# Interface changes in a minibinder against a bacterial polyamine aminopropyltransferase

Target, bacterial polyamine aminopropyltransferase: MIPWLVLDTAPIPGDAGQLRLLQRGTEFSIQLGHNELMNSRLSGSEKALATLAAERVGGRAGARFLIGGLGMGFTLRAALDALRPDAELVVAELVPNVVDWVRGPLRDLSADALSDQRVTLRIGDVVAAIRADSSAYDAILLDVDNGPDGLTRPENDRLYNEMGLAAAMAALRVGGVLAVWSAHPDRHFTQRLRRAGFGIEEVPVRANVTSGARHTIWLASKSGRARR

Starting minibinder, 85 residues: DDDDDDEEFERLRRQFRNSIEFLFRKAKRKGLLSPEVRRTLVELQRQAAAAKNEREAEAVYLELQRFLQEYNAGDGGRFFIEFSR

Computed backbone of the complex, before any changes:
Amino acid sequence: MIPWLVLDTAPIPGDAGQLRLLQRGTEFSIQLGHNELMNSRLSGSEKALATLAAERVGGRAGARFLIGGLGMGFTLRAALDALRPDAELVVAELVPNVVDWVRGPLRDLSADALSDQRVTLRIGDVVAAIRADSSAYDAILLDVDNGPDGLTRPENDRLYNEMGLAAAMAALRVGGVLAVWSAHPDRHFTQRLRRAGFGIEEVPVRANVTSGARHTIWLASKSGRARR
Amino acid sequence: DDDDDDEEFERLRRQFRNSIEFLFRKAKRKGLLSPEVRRTLVELQRQAAAAKNEREAEAVYLELQRFLQEYNAGDGGRFFIEFSR
Repeated sequence: MIPWLVLDTAPIPGDAGQLRLLQRGTEFSIQLGHNELMNSRLSGSEKALATLAAERVGGRAGARFLIGGLGMGFTLRAALDALRPDAELVVAELVPNVVDWVRGPLRDLSADALSDQRVTLRIGDVVAAIRADSSAYDAILLDVDNGPDGLTRPENDRLYNEMGLAAAMAALRVGGVLAVWSAHPDRHFTQRLRRAGFGIEEVPVRANVTSGARHTIWLASKSGRARR
Repeated sequence: DDDDDDEEFERLRRQFRNSIEFLFRKAKRKGLLSPEVRRTLVELQRQAAAAKNEREAEAVYLELQRFLQEYNAGDGGRFFIEFSR
């Protein structure tokens, strides 16, 4: 029997909470308090987030993706595998320790994804990255917290409320897509996306590609001119 | 069967190496890499690389756990939290 090692703890900027990185044998877990946010065994829905978005907009020359949250690097790795050599991937990660983890203990899980020359890493809040530019991204991928209805950090509501969705709409290029992961379906979030002017596709996905817990990905497209 | 065990063992060794390197760099960055801490981490790295089977790797793992528990005893040196199940 191999016990869990706590390899590191990380303060979350602007928050009282802490992340913990744990290892047991070849298995890793990232926890907020006692809540497991992700583990190394289950990467299917994180990969699906990237591949579903890439299927819709990844064929564009110089496609530019914003990824909110680095996690264990699964979404980033899947995006790198799916996108053209001329693509740009911007990763916004709030917690500097998470970057250190993906470059260190978790390095092999992402096949050293942060070393790819297409990747630009920004330490900071993804909301700030979204608001910094207009018509800047072909895709914005959000896998932050447990999704709109499963928040463990209330500050993450700024991503998913009406103002956050309006900012995401403005940051997308025409024809671009906002892809949002959630642990559960959320009819109110679907309506909020619709009110923001997105065309919506809801895709059920599994935590382990074809098995495990069922999750939801919204693919919210910017298909028209901004409303006046 | 034996092939699956070999792959799992090699993955375990690589991840130990990555984790110990991380701890080394973190201790150095925080000014906590005393000669004693350096010697312990270097020895753990050497033992992890030399381990020939899962039992020897587990012995290294338990020594690493003991080190992390001891090292995290003070406020100023903390990069470890109590083990939870």

The site on the target includes an N-terminal loop and strand (I2 to D8), a neighboring strand and loop region (Q23 to F28), and a mostly helical stretch carrying D100, W101, P105, D108 and L109. Binder helix 1 reaches all three regions, while helix 3 lies against target I2, P3 and L5.

All structures and outcomes here are computed from models of the complex rather than measured. Each mutant is made from the best design so far, called the reference, and compared with it.

## Mutant 1: F22Y, L68V, E82D

With F22Y, L68V and E82D, computed binding goes down. Binder F22 sits among target D8, D100, W101 and P105, and tyrosine keeps those contacts while adding hydrogen bonds to D8 and W101. The shorter V68 still touches target L5, and binder position 82 has no steady contact either way.

The contacts do not explain the drop. Burying a hydroxyl may cost more than its bonds repay, or valine may cover target L5 less well.

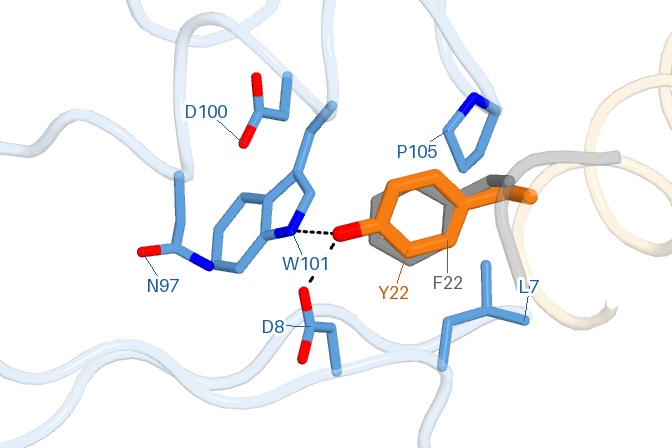
F22Y beside target D8, D100, W101 and P105, with the old side chain gray, the new one orange and target residues blue. Here and below, any dashes link polar atoms that lie close in one sampled model; only those that persist from model to model count as bonds in the text.

## Mutant 2: Q15W, F22R, F83Y

The combination of Q15W, F22R and F83Y is strongly disfavored by the calculation. The binder cannot be placed reliably, so its new contacts are unknown. In the reference, binder Q15 lies against target T26 and F28, and binder F83 is outside the interface. Extra bulk at 15, or a charge replacing the ring beside target W101 and P105, could plausibly unseat helix 1.

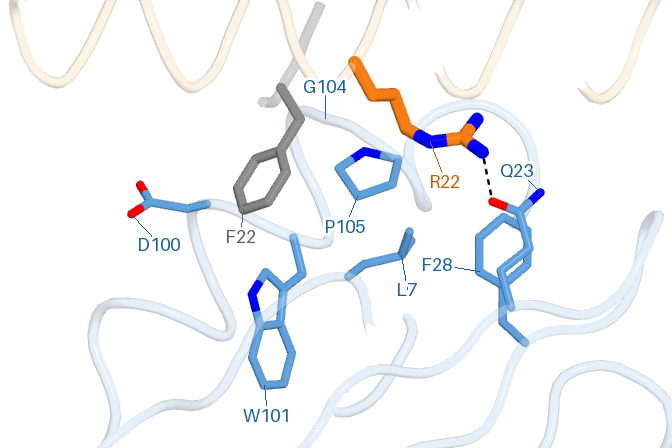
F22R with target L7, Q23, F28, D100, W101 and P105.

## Mutant 3: Q15L, F83A

Q15L and F83A leave computed binding about the same, and neither is kept. Leucine meets target T26 and F28 just as glutamine does, which suggests that this contact does not need an amide. Binder position 83 stays unengaged, and binder L62 loses its contact with target P3.

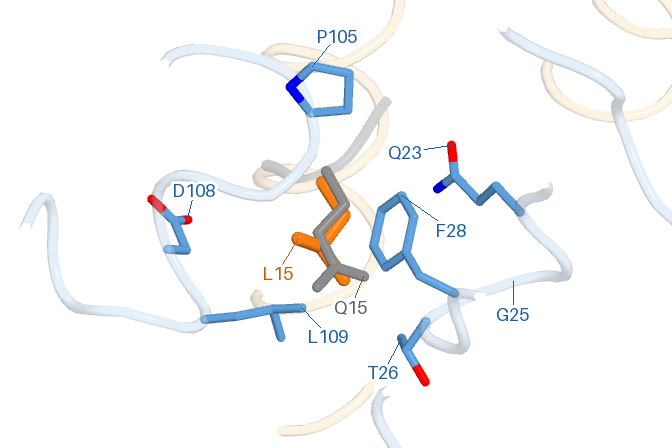
Q15L with target T26, F28, D108 and L109.

## Mutant 4: K26R, L64E, E82F

The mutant carrying K26R, L64E and E82F is expected to be a much weaker binder. Its pose is too uncertain to read. In the reference, binder K26 forms a salt bridge with target D8, binder L64 rests on target L5, and binder E82 has no steady partner. Arginine preserves the positive charge, so the likelier cause is a carboxylate facing the nonpolar target L5, although that change is not isolated.

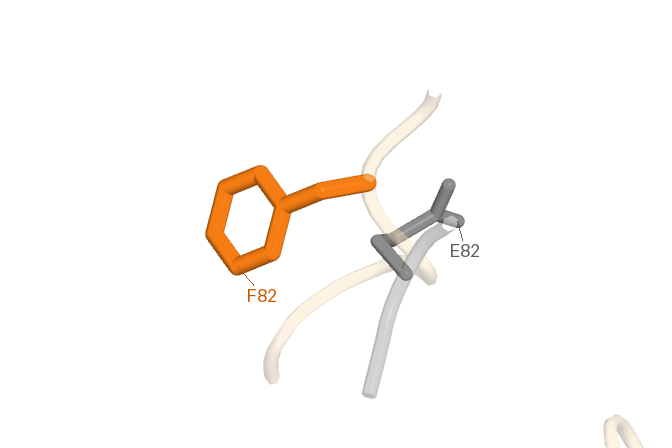
E82F with the mutant laid onto the earlier design's pose, and no target residue near enough to draw.

## Mutant 5: Q15W, R25Q, I81L

Computed binding goes down sharply with Q15W, R25Q and I81L. Tryptophan keeps the contacts with target T26 and F28, extends to D108 and L109, and hydrogen bonds to D108. Elsewhere the interface thins: binder L12, N18 and L62 lose their packing against target G25, P105 and P3, respectively. Binder Q25 gives up arginine's faint contact with target R103 and G104, and binder L81 only grazes target T9, where isoleucine packs.

Both Q15W mutants fare badly, suggesting that the large ring is accommodated at its neighbors' expense, though each carries other changes.

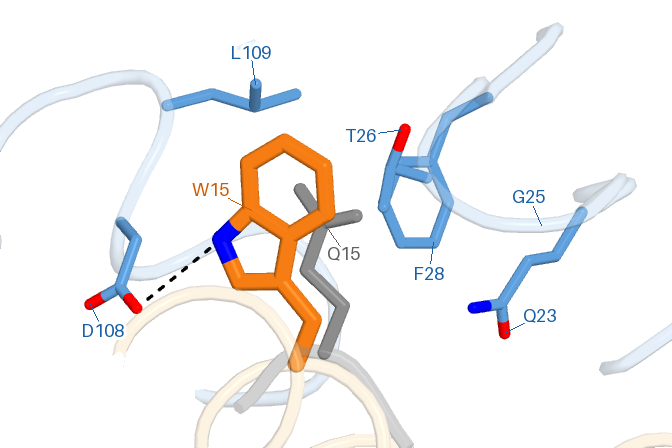
Q15W with target T26, F28, D108 and L109.

## Mutant 6: Y61H, L62V

Y61H and L62V together are expected to help, and this mutant becomes the reference. On helix 3, Y61 packs against target I2, P3 and L5 and hydrogen bonds to the backbone of P3 and Q23. Histidine retains the I2 and L5 packing and the bond to P3. Binder V62 lacks leucine's steady contact with target P3.

These losses offer no direct explanation for the gain. A smaller polar ring may fit more comfortably against the target's N-terminal loop, but either change could be responsible.

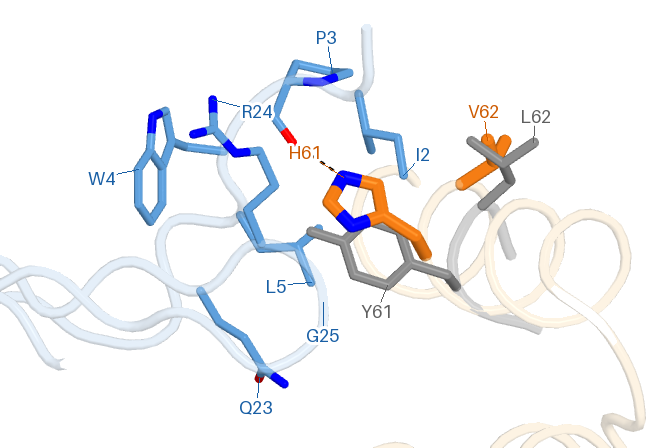
Y61H and L62V with target I2, P3, L5 and Q23.

## Mutant 7: L12A, F83P

The calculation is indifferent to L12A with F83P, so the reference stands. Binder L12 covers target G25 and T26, whereas alanine only brushes T26. Binder position 83 remains free, while nearby F80 gains contacts with target V6 and T9. Either the leucine contributes little or the new tail contacts offset its loss.

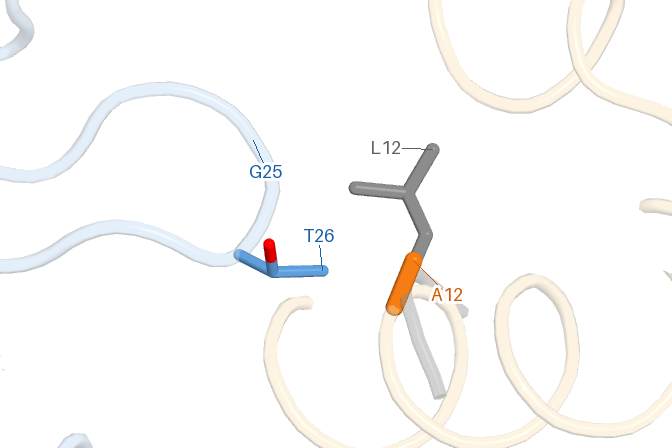
L12A with target G25 and T26.

## Mutant 8: K26V, L64N

K26V and L64N are expected to hurt greatly, and no dependable pose emerges. Valine cannot reproduce lysine's salt bridge with target D8, and asparagine is a poor match for target L5, which binder L64 covers. As in mutant 4, a polar residue at 64 accompanies a large loss. Both mutants also alter position 26, so the two positions' roles cannot be separated.

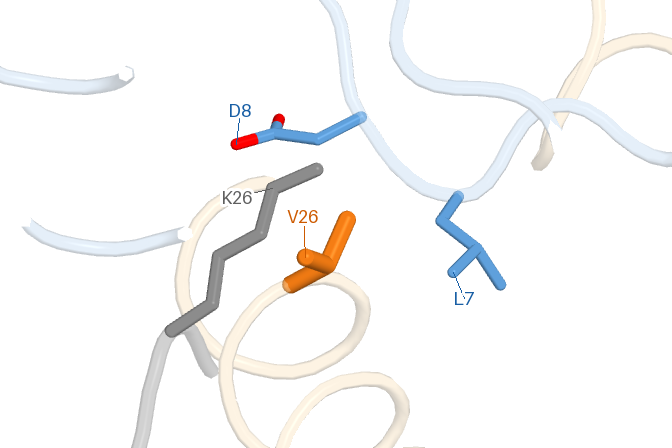
K26V with target L7 and D8.

## Mutant 9: L68N, G74A

The pair L68N and G74A is disfavored by the calculation. Asparagine still reaches target L5, but binder Q65 loses its own contact with that residue. Binder position 74 has no steady partner before or after. Taken with L68V in mutant 1, this suggests that target L5 is better served by leucine than by a shorter or more polar side chain.

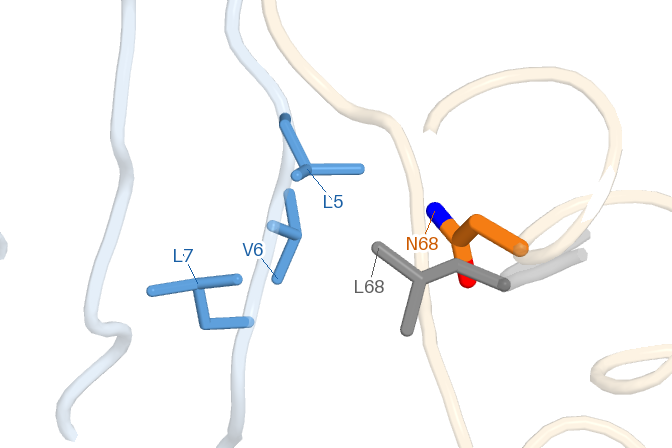
L68N with target L5, V6 and L7.

## Mutant 10: D3A, Q15L, F16L

With D3A, Q15L and F16L, computed binding goes up, and all three join Y61H and L62V in the new reference. Binder L15 keeps target T26 and F28 and now also touches D108. Binder position 3 has no steady contact, and position 16 only skims target Q23 in either form.

Other binder residues adjust. R11 gains a hydrogen bond to target T26, R14 packs against target D108, and H61 reaches target Q23. Meanwhile N18 loses its packing with target P105, and E21 its salt bridge with target R107. Since Q15L brings no gain in mutant 3, the improvement may depend on the accompanying changes or on the altered helix 3.

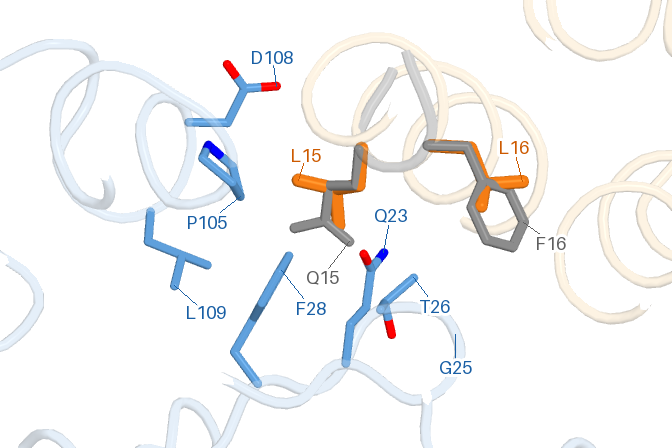
Q15L and F16L with target Q23, T26, F28 and D108.

## Mutant 11: R11K, N18Y, H61Q

The design with R11K, N18Y and H61Q is expected to be a weaker binder. Lysine touches target T26 without arginine's hydrogen bond. Tyrosine keeps asparagine's bond to target D108 and adds packing with R107 and D108, and binder E21 regains its salt bridge.

Binder H61 lies against target I2, L5, Q23 and R24, but glutamine keeps only I2 and moves its backbone hydrogen bond from target P3 to G25. The losses at 11 and 61 plausibly outweigh the additions.

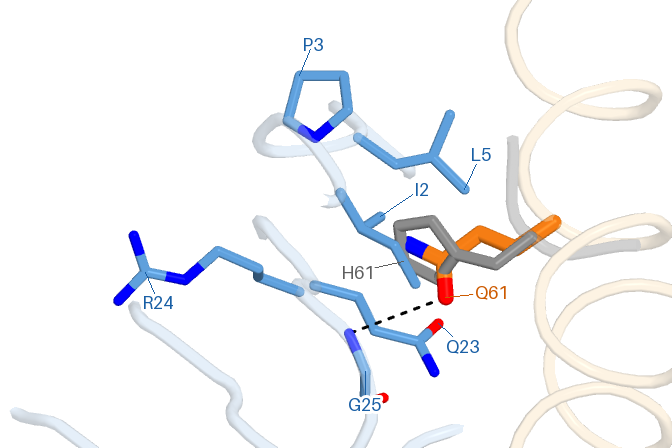
H61Q with target I2, P3, L5, Q23, R24 and G25.

## Mutant 12: I81T, F83P

Computed binding holds level with I81T and F83P, which are not carried forward. Both lie in the binder's C-terminal tail, where neither position has a steady contact in the reference. Threonine settles against target V6, L7 and D8, while proline stays free. A flexible tail may gain little from such contacts, because ordering it has a cost.

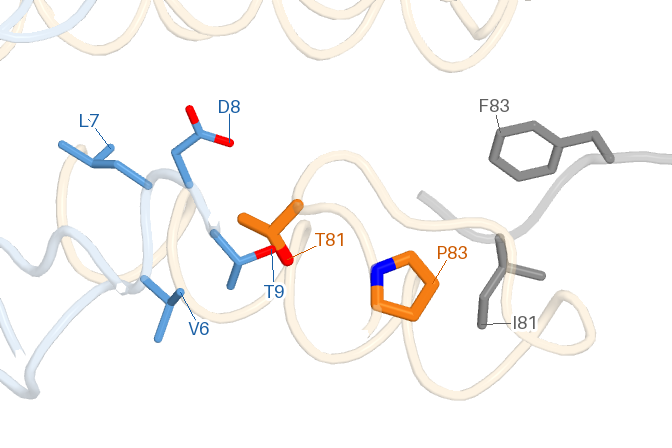
I81T and F83P with target V6, L7, D8 and T9, the old binder laid onto the new pose.

## Mutant 13: E8R, I81T

E8R with I81T is expected neither to help nor to hurt, and the reference is unchanged. Binder position 8 only grazes target T26 with either charge, and binder R11 loses its hydrogen bond to that residue at no evident cost. This time T81 finds no steady partner, so its packing in mutant 12 looks incidental.

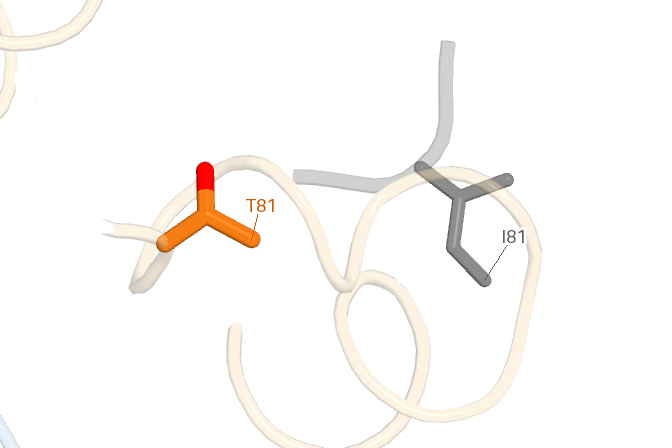
I81T with the old binder laid onto the new pose, and no target residue close enough to show.

## Mutant 14: D2A, A57V, D75N

D2A, A57V and D75N make no appreciable difference to computed binding and are set aside. None of these binder positions holds a target contact before or after. Binder F22 picks up target L7, while binder H61 loses target Q23. The two acidic groups removed here appear dispensable.

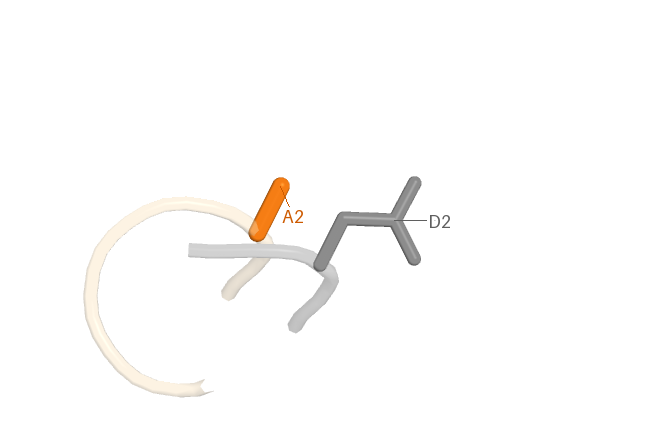
D2A, with no target residue within drawing range.

## Mutant 15: R46A, I81T, F83P

The calculation treats R46A, I81T and F83P as neutral, so the reference stays. Binder positions 46, on helix 2, and 83 remain out of contact, and T81 just brushes target T9. Hydrogen bonds from binder R11 to target T26 and from binder K26 to the backbone of target L7 disappear, suggesting that neither is decisive.

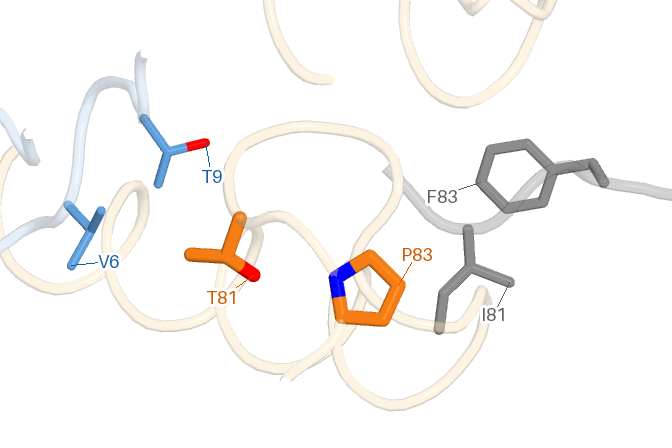
I81T and F83P with target V6 and T9, the old binder laid onto the new pose.

## Mutant 16: R14N, F22L

R14N and F22L send computed binding far down. The model finds no reliable placement, so only the old contacts offer clues. Asparagine lacks the charge for binder R14's salt bridge with target D108. Leucine stays nonpolar but lacks the flat ring that binder F22 sets among target D8, D100, W101 and P105. Either loss could loosen helix 1.

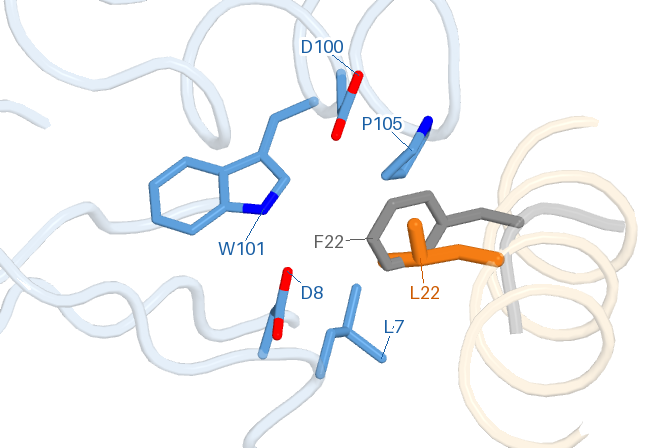
F22L with target L7, D8, D100, W101 and P105.

## Mutant 17: H61L, V62W

H61L with V62W is heavily disfavored by the calculation. Leucine touches target I2 and G25, giving up histidine's packing with L5, Q23 and R24 and its bond to the P3 backbone. Tryptophan covers target I2 and P3, where valine only skims P3. Binder R17 also ends up near the like charge of target R107.

As in mutant 11, position 61 loses both target L5 and the P3 bond, which tyrosine and histidine each retain. That pairing probably matters, though bulk at 62 may also contribute.

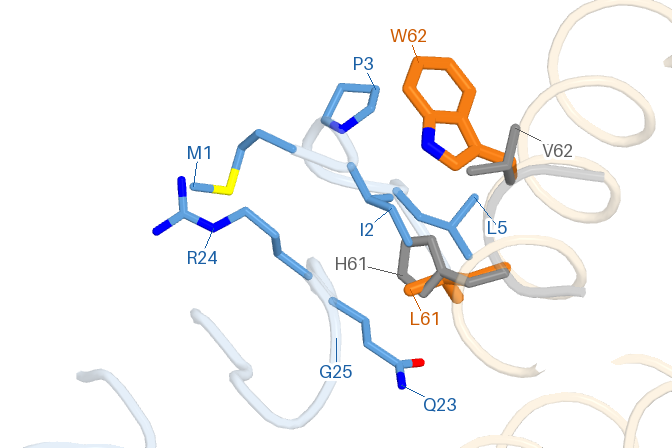
H61L and V62W with target I2, P3, L5, Q23, R24 and G25.

## The final design: D3A, Q15L, F16L, Y61H, L62V

Mutant 10 is the best design overall and is expected to be a much stronger binder than the starting one.

Final sequence: DDADDDEEFERLRRLLRNSIEFLFRKAKRKGLLSPEVRRTLVELQRQAAAAKNEREAEAVHVELQRFLQEYNAGDGGRFFIEFSR

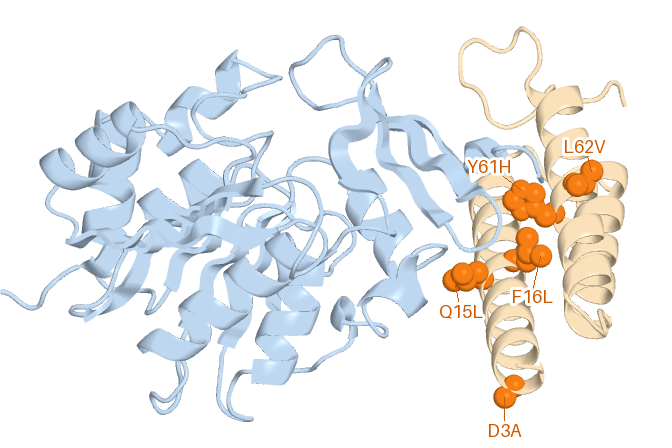
The whole final complex, with the target pale blue, the binder pale orange and the side chains that differ from the start as orange spheres.

## What this target wants from a binder

On helix 1, the predictions favor phenylalanine at 22 against target W101 and P105, flanked by positive charges: binder R14 for target D108 and binder K26 for target D8. Position 15 suits a medium-sized side chain, leucine in the best design, against target T26 and F28.

On helix 3, they favor leucines at 64 and 68 over target L5. Position 61 suits a ring that both packs against target L5 and hydrogen bonds to the backbone of target P3, with histidine beside a small V62 the best combination modelled.

The calculation disfavors mutants with tryptophan at 15 or 62, polar residues at 64 or 68, valine at 68, glutamine or leucine at 61, or the tested replacements for R14, F22 and K26. These changes all come in combinations, so individual preferences remain inferences. Extra contacts from the tail bring no predicted gain, and added contacts elsewhere are not expected to help when they come at the expense of those the two helices already make.